# Nanobody substitutions against serine/threonine-protein kinase 19

The target is serine/threonine-protein kinase 19 from Digenea, possibly a single domain of it. Its binding site combines helices and loops from near both ends of the chain.

Target sequence: MKRKSDSAIAEETLVAKKASVVIPNFISVDDALHFLYGIFPSLSFKPAIRPTLVRSQIYTLVNNRTSVDAHLNKLQNTGKIRLLKLEDETDDSLGIMLSEDYTASFKDIERFTSIVLMEQRALCVNKSTLLKTFSDTQITTLVQSGALTTRTSGLWWVSSPCLGRFLKAYKTGQRALLAMLRRQRFKELLLSDIAKRELGKGAILGYMYHVLAHLGSGTLVSVPTASGPLIRLRMG

Starting nanobody: QLQLVESGGGLVQAGGSLRLSCTASGSIGAMGWFRQGPGKEREFVAVINWDNGRTYYVDSVKGRFTISRDNAKNTLYLQMNSLKSEDTAVYYCAAFEAGGSQFLYWGKGTRVTVSS

A model of the two together, with the target as the first chain:
């Protein structure tokens, strides 16, 4: 009781005054993946979606791109993750799902996910490969559900049924964050100031999601200051 | 602004146990623990998603530490068992606000010292 009345009050006051916005660092890629997965705002989507990460978030957290890429390749080759192309963007725009959540996103999961995961680990799959297991009608159903998206005639990106809703939120938040920084005289803001501003209703992933993604892609840089991280658009 | 109140740190002998607590004001999307040992960078320990209760741990603490929550009290716990000298660190509560902002808050930390 005495500790609670005196020490706890002091700790409460100090914690409240010292709470700050920090970008964590990780040594382990697995730990960074699990951290990002744990904080994903699944229920902010209506209906909820399974977590989808962006590879560049991991580059921000681990700070060693070669090690991250090697580990992600290992996870993909052992079937632990599914990599997803996020439109026709750079390598830093790859999505990541844990295989368990990827497979759970399909109604007829064992059939669809077994075929897509087992035989085609690449970002794309061709028609002849799909026809070994699926009819033309079933391929059309996969496209309508969002499990496949058209790349060119007879070639499809491997996708997930919820990727479109994720991408809408991702692009909305991305555009909002970058526009916020572009409006600043020096194209920069403290991370704590970004946190105080609103990105808009459609930016449901939150500012931290996008800050982590764009620091890792190199679109943004972080400069340490006495007031916390200063987030700046990379000028060239 | 989200407030965090941490408690439960202290001195304990190797093999012993401690329970850390962190009470948050406001709407929580996820909470977790990080730690910073002497001369080391802050490292991830565990996280719990507030909506679905899923937990994730760093490998070095699996089977020894248990993260949990009490939604009614808006309180995060870390039960630390079979403590080792390498667990000596300042333990930081981390919280992520619910909704679209995902503002990451850090507590001041609570010191855990494991003696042999």
């Amino acid at each position: 009781m005495k500790r609670k009345s005196d020490s706890a009050i002091a700790e409460e006051t100090l914690v409240a005054k010292k709470a700050s916005v920090v970008i964590p660092n990780f040594i382990s890629v697995d730990d960074a993946l699990h951290f990002l997965y744990g904080i994903f705002p699944s229920l902010s989507f209506k209906p909820a979606i399974r977590p989808t990460l962006v590879r560049s978030q991991i580059y921000t957290l681990v700070n060693n791109r070669t090690s991250v890429d090697a580990h992600l390749n290992k996870l993909q080759n052992t079937g632990k993750i599914r990599l997803l192309k996020l439109e026709d963007e750079t390598d830093d725009s790859l999505g990541i799902m844990l295989s368990e959540d990827y497979t759970a996103s399909f109604k007829d999961i064992e059939r669809f996910t077994s075929i897509v995961l087992m035989e085609q680990r690449a970002l794309c799959v061709n028609k002849s490969t799909l026809l070994k297991t699926f009819s033309d009608t079933q391929i059309t159903t996969l496209v309508q559900s969002g499990a496949l998206t058209t790349r060119t005639s007879g070639l499809w990106w491997v996708s997930s049924p919820c990727l479109g809703r994720f991408l809408k939120a991702y692009k909305t938040g991305q555009r909002a964050l970058l526009a916020m920084l572009r409006r600043q005289r020096f194209k920069e803001l403290l991370l704590s100031d970004i946190a105080k501003r609103e990105l808009g209703k459609g930016a449901i992933l939150g500012y931290m999601y996008h800050v982590l993604a764009h620091l890792g892609s190199g679109t943004l840089v972080s400069v340490p200051t006495a007031s916390g991280p200063l987030i700046r658009l990379r000028m060239g | 602004q989200l407030q965090l109140v941490e408690s439960g740190g202290g001195l304990v002998q190797a093999g012993g146990s401690l329970r850390l607590s962190c009470t948050a004001s406001g709407s929580i999307g996820a909470m977790g623990w990080f730690r910073q040992g002497p001369g080391k960078e802050r490292e991830f320990v565990a996280v719990i998603n507030w909506d679905n209760g899923r937990t994730y741990y760093v490998d070095s603490v699996k089977g020894r530490f248990t993260i949990s929550r009490d939604n009614a009290k808006n309180t995060l716990y870390l039960q630390m068992n079979s403590l080792k000298s390498e667990d000596t660190a300042v333990y930081y509560c981390a919280a992520f606000e619910a909704g679209g902002s995902q503002f990451l808050y850090w507590g001041k930390g609570t010191r855990v010292t494991v003696s042999s």

All structures and binding effects described here are computed predictions, not laboratory measurements. Residues are numbered sequentially along each chain, not by an antibody scheme. Each step modifies the current lead and is compared with it.

## Step 1: V47F

Does V47F outperform the starting design?

Result: No, predicted binding is far weaker. The binder's V47, at the base of CDR2, rests against target G38. With phenylalanine, no reliable binding pose emerges. Glycine lets a partner approach closely, so there is probably too little room for a ring.

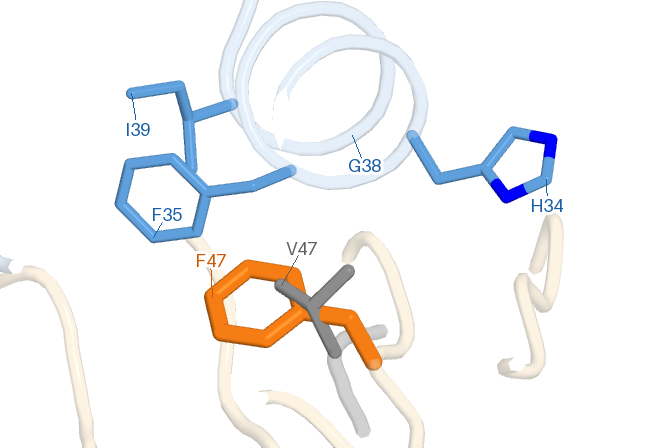
V47F, with the old side chain gray, the new one orange, and target H34, F35, G38 and I39 blue. The close-ups each come from a single predicted structure, whose polar contacts are dashed; the text counts only contacts that most of the models share.

## Step 2: A30D and S101N

What is the verdict on A30D with S101N?

Result: Unfavourable; predicted binding falls sharply. A30 in CDR1 touches target I39, while S101 in CDR3 only grazes target G206 and Y207. The variant cannot be placed with confidence. A charge against hydrophobic I39 may be costly, though either substitution could be responsible.

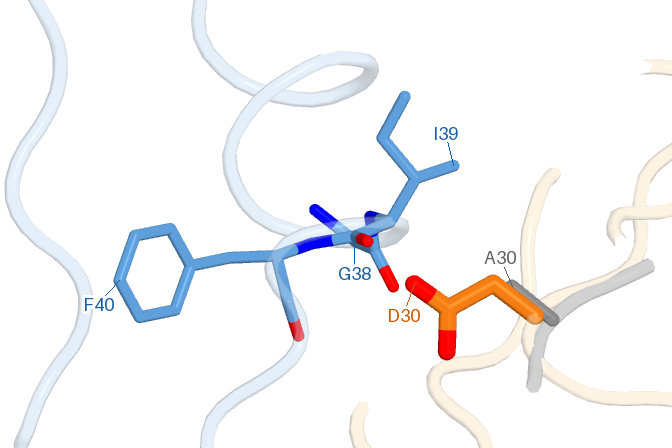
A30D overlaid on the lead's pose, near target G38, I39 and F40.

## Step 3: D51L and G100M

Do D51L and G100M weaken binding?

Result: Yes, they are predicted to. In the lead, D51 of CDR2 meets target L43, and G100 of CDR3 shares a backbone hydrogen bond with target G206. The new pose is uncertain. A long methionine might disturb that close approach, but its effect cannot be separated from the leucine's.

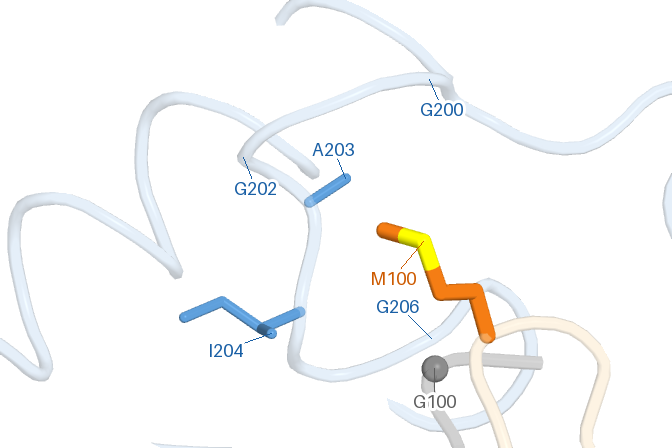
G100M near target G200, G202, A203, I204 and G206.

## Step 4: A30V and F103M

Do A30V and F103M help or harm?

Result: They harm modelled binding greatly. Binder A30 lies against target I39, and CDR3's F103 sits among target V21, A195 and Y207. No dependable arrangement is found for the variant. Branched valine may crowd the first spot, or flexible methionine may replace the flat ring poorly.

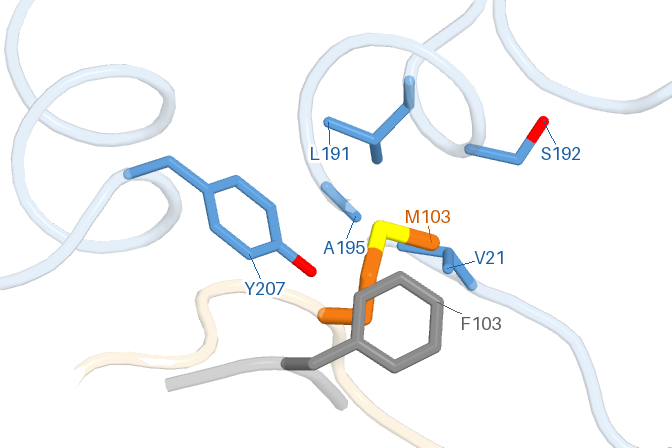
F103M overlaid on the lead's pose, near target V21, L191, A195 and Y207.

## Step 5: S101D and L104V

Does S101D with L104V beat the current lead?

Result: No, it is expected to bind far less well. Both original CDR3 residues make only light contact, S101 with target G206 and Y207, and L104 with a patch including target V22, P24 and M208. The variant has no convincing pose, and such faint contacts do not explain so large a loss.

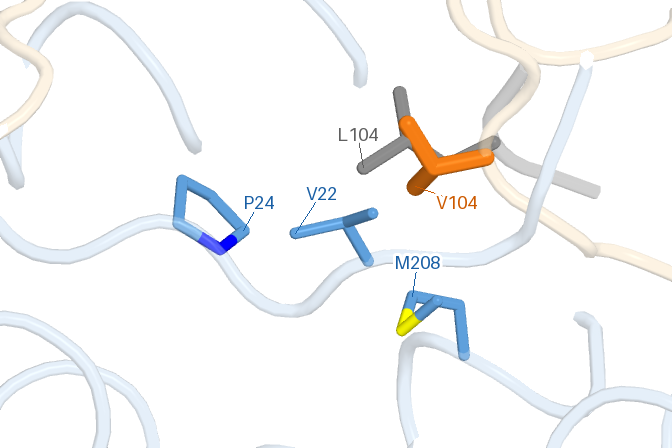
L104V overlaid on the lead's pose, near target V22, P24 and M208.

## Step 6: N49Q and Y56L

How should N49Q with Y56L be judged?

Result: Unfavourably; computed binding drops steeply. In the binder's CDR2 region, N49 hydrogen-bonds to the backbone of target G38, and Y56 covers target H34, Y37 and G38. Where the variant sits is unclear. The longer glutamine may misplace its amide, and leucine may offer the helix too little surface.

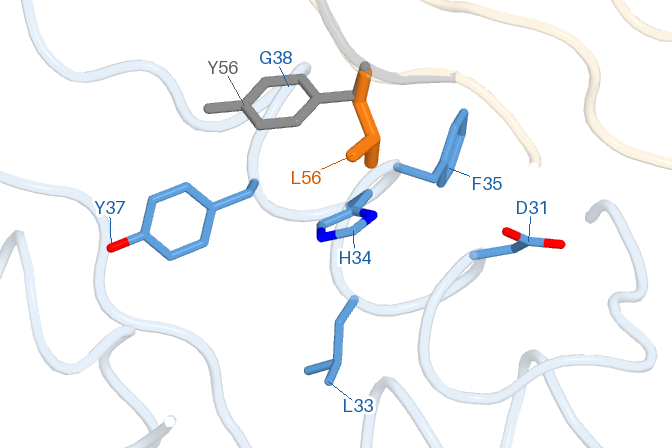
Y56L overlaid on the lead's pose, near target D31, H34, Y37 and G38.

## Step 7: G100S

Does G100S weaken binding?

Result: No, it greatly strengthens predicted binding, and this variant becomes the current lead. The glycine's backbone hydrogen bond to target G206 gives way to slight serine contact with G206 and Y207, which does not explain the gain.

New contacts appear elsewhere: binder L4 forms a backbone hydrogen bond with target K17, while binder V5 and Y105 meet target A16 and A19, respectively. Serine is less flexible than glycine and may favour a CDR3 shape that permits them.

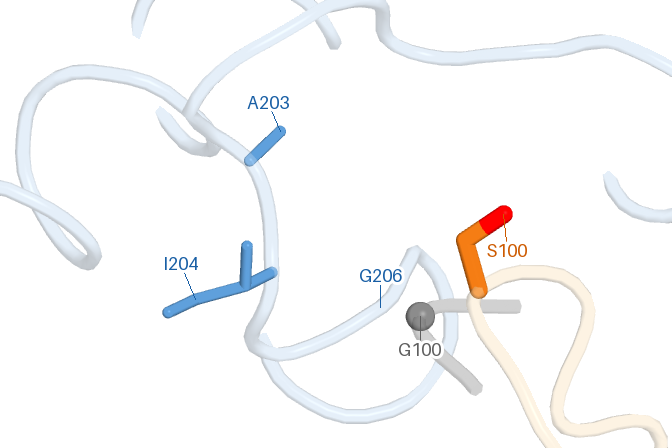
G100S near target A203, I204 and G206.

## Step 8: G29L

Is G29L a help or a hindrance?

Result: A hindrance to predicted binding. G29 in CDR1 has no consistent target contact, whereas leucine reaches target I39 and P41. However, binder L4 loses its hydrogen bond to target K17, and binder W106 loses contact with target P24. These losses seem to outweigh the added hydrophobic packing.

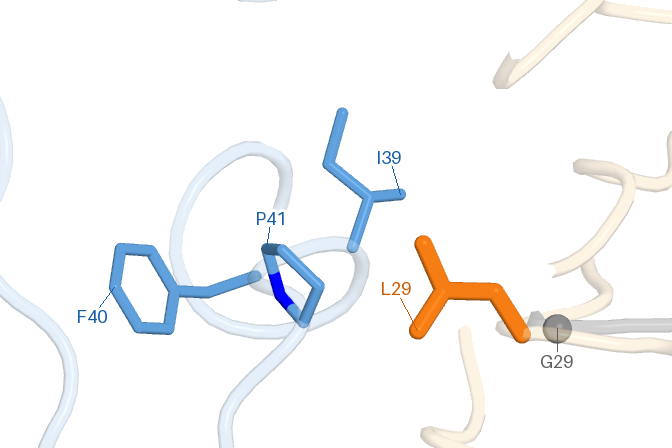
G29L near target I39, F40 and P41.

## Step 9: Q102I and Y105H

Does Q102I with Y105H outperform the current lead?

Result: No, its modelled binding falls far short. In CDR3, Q102 brushes target I39, P41 and L205 through M208, while Y105 lies along target A19, S20 and V21. The variant yields no trustworthy pose. Isoleucine cannot form side-chain hydrogen bonds and histidine offers a smaller ring, and either could matter.

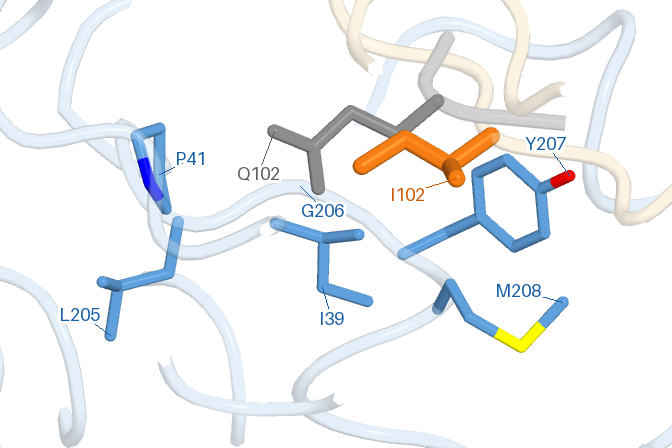
Q102I near target I39, P41 and L205 through M208.

## Step 10: R54Y and S101Y

What verdict do R54Y and S101Y earn?

Result: Favourable; predicted binding rises greatly, and both join G100S in the current lead. Binder R54 forms a salt bridge with target D101 but lies near the like-charged target R50. Tyrosine there instead hydrogen-bonds to target H34 and rests on Y37 and G38.

Binder S101 scarcely reaches target Y207, whereas Y101 lies against target K196, R197 and E198 and hydrogen-bonds to E198. Tyrosine plausibly suits both spots by pairing a broad ring with a polar tip.

The pose also shifts. Binder Y56 trades contact with target G38 for packing and a hydrogen bond with D31. Binder S100 gains a backbone hydrogen bond with target L199, and binder V5 leaves target A16. This step cannot divide the credit between the substitutions.

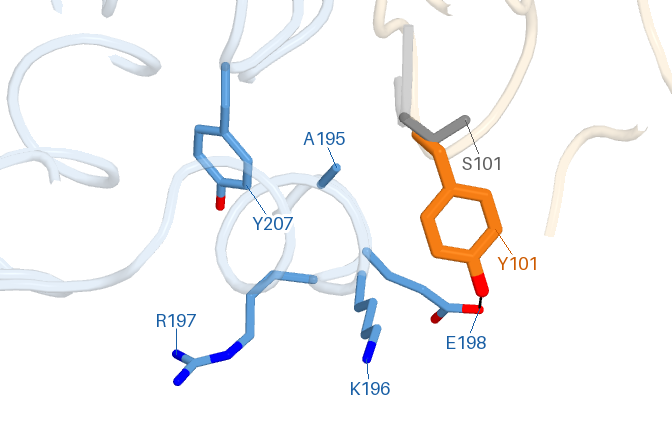
S101Y near target A195, K196, R197, E198 and Y207.

## Step 11: F103V

Does F103V reduce binding?

Result: Yes, it is predicted to. Binder F103 fills a hydrophobic pocket formed by target V21, L191, I194, A195, Y207 and M208. Valine reaches only A195 and Y207, probably leaving the pocket underfilled. The pose shifts too, gaining contacts with target G38 and F35 but losing others with K17, F26 and D31.

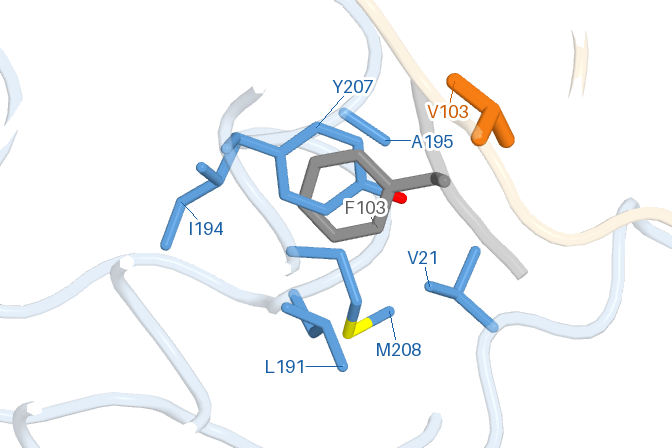
F103V among target V21, L191, I194, A195, Y207 and M208.

## Step 12: Y54R

Does Y54R help or harm?

Result: It severely harms expected binding. Restoring arginine removes the tyrosine that engages target H34, Y37 and G38, and leaves the pose in doubt. Binder Y101 is still present, so Y54 matters in its own right in this lead. Lost ring packing and repulsion from target R50 are both plausible reasons.

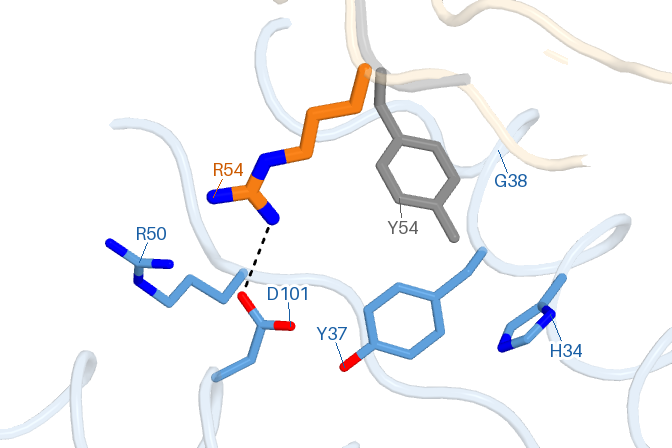
Y54R near target H34, Y37, G38, R50 and D101.

## Step 13: A30F and Y101T

Does A30F with Y101T surpass the current lead?

Result: No, predicted binding is much poorer, with no reliable pose. Phenylalanine may be too bulky where binder A30 meets target I39. Threonine is probably too short to reproduce binder Y101's contacts with target K196, R197 and E198. Neither effect is isolated.

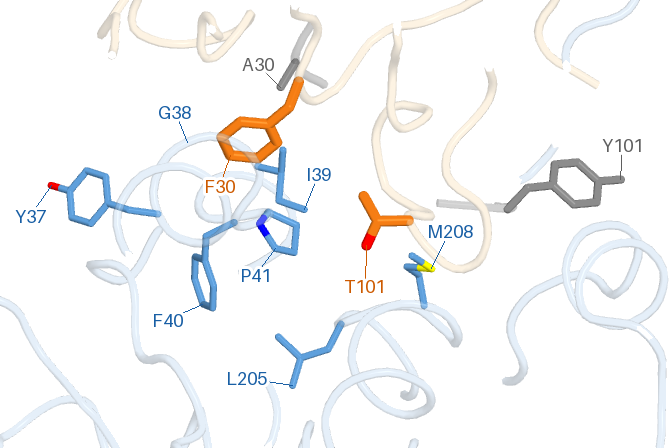
Y101T and A30F overlaid on the lead's pose, with target Y37 through P41, L205 and M208.

## Step 14: D51Y and F103S

What is the verdict on D51Y with F103S?

Result: Unfavourable; computed binding declines sharply. Tyrosine at binder position 51 keeps the contact with target L43 and adds S42 and A48. Serine at 103 retains only target Y207 from the pocket, now with a hydrogen bond.

Despite some new packing elsewhere, binder S100, Q102 and L104 lose their hydrogen bonds to the backbones of target L199, I204 and V22. Emptying the pocket may unsettle CDR3, consistent with F103V, though D51Y could contribute.

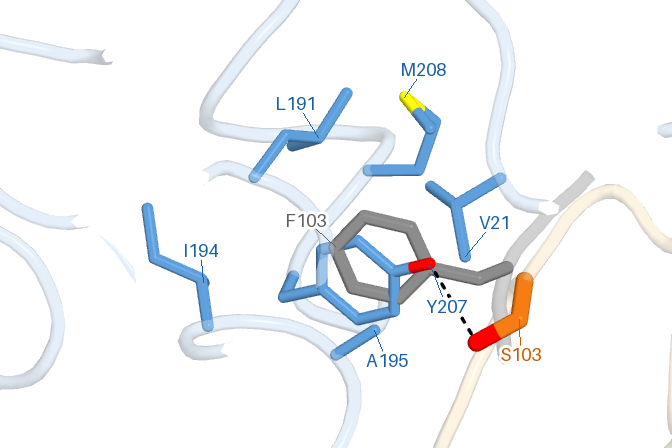
F103S among target V21, L191, I194, A195, Y207 and M208.

## What this target wants from a binder

The best design carries R54Y, G100S and S101Y. It is predicted to bind far better than the start, with a confidently modelled interface.

Final nanobody: QLQLVESGGGLVQAGGSLRLSCTASGSIGAMGWFRQGPGKEREFVAVINWDNGYTYYVDSVKGRFTISRDNAKNTLYLQMNSLKSEDTAVYYCAAFEAGSYQFLYWGKGTRVTVSS

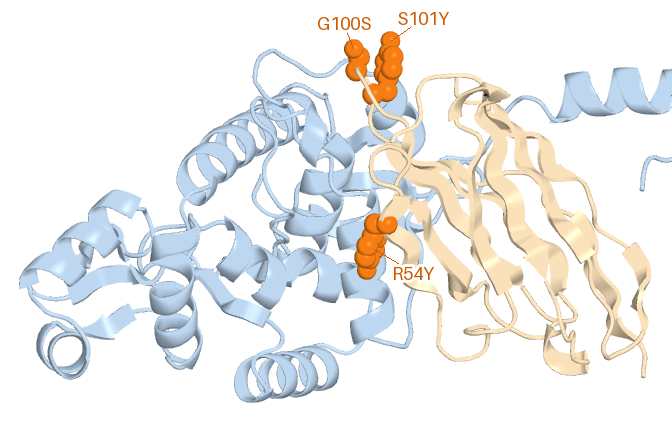
The final complex, with the target pale blue, the binder pale orange, and the side chains changed by R54Y, G100S and S101Y as orange spheres.

Along the target's helical stretch from D31 to I39, the predictions favour aromatic side chains: binder F34 and F44 for packing, and Y54 and Y56 for both packing and hydrogen bonds. Compact A30 and V47 and the short amide of N49 remain alongside them.

In CDR3, the predictions favour serine over glycine at 100, tyrosine at 101 (introduced together with Y54), and a large hydrophobic ring at 103. Binder S100, Q102, L104 and W106 hydrogen-bond to the backbone of target loops, while Y105 covers target A19 through V21.

Single substitutions argue against phenylalanine at binder position 47, leucine at 29, arginine at 54 and valine at 103. Larger or charged residues at 30 also look unfavourable, though that evidence comes only from paired substitutions.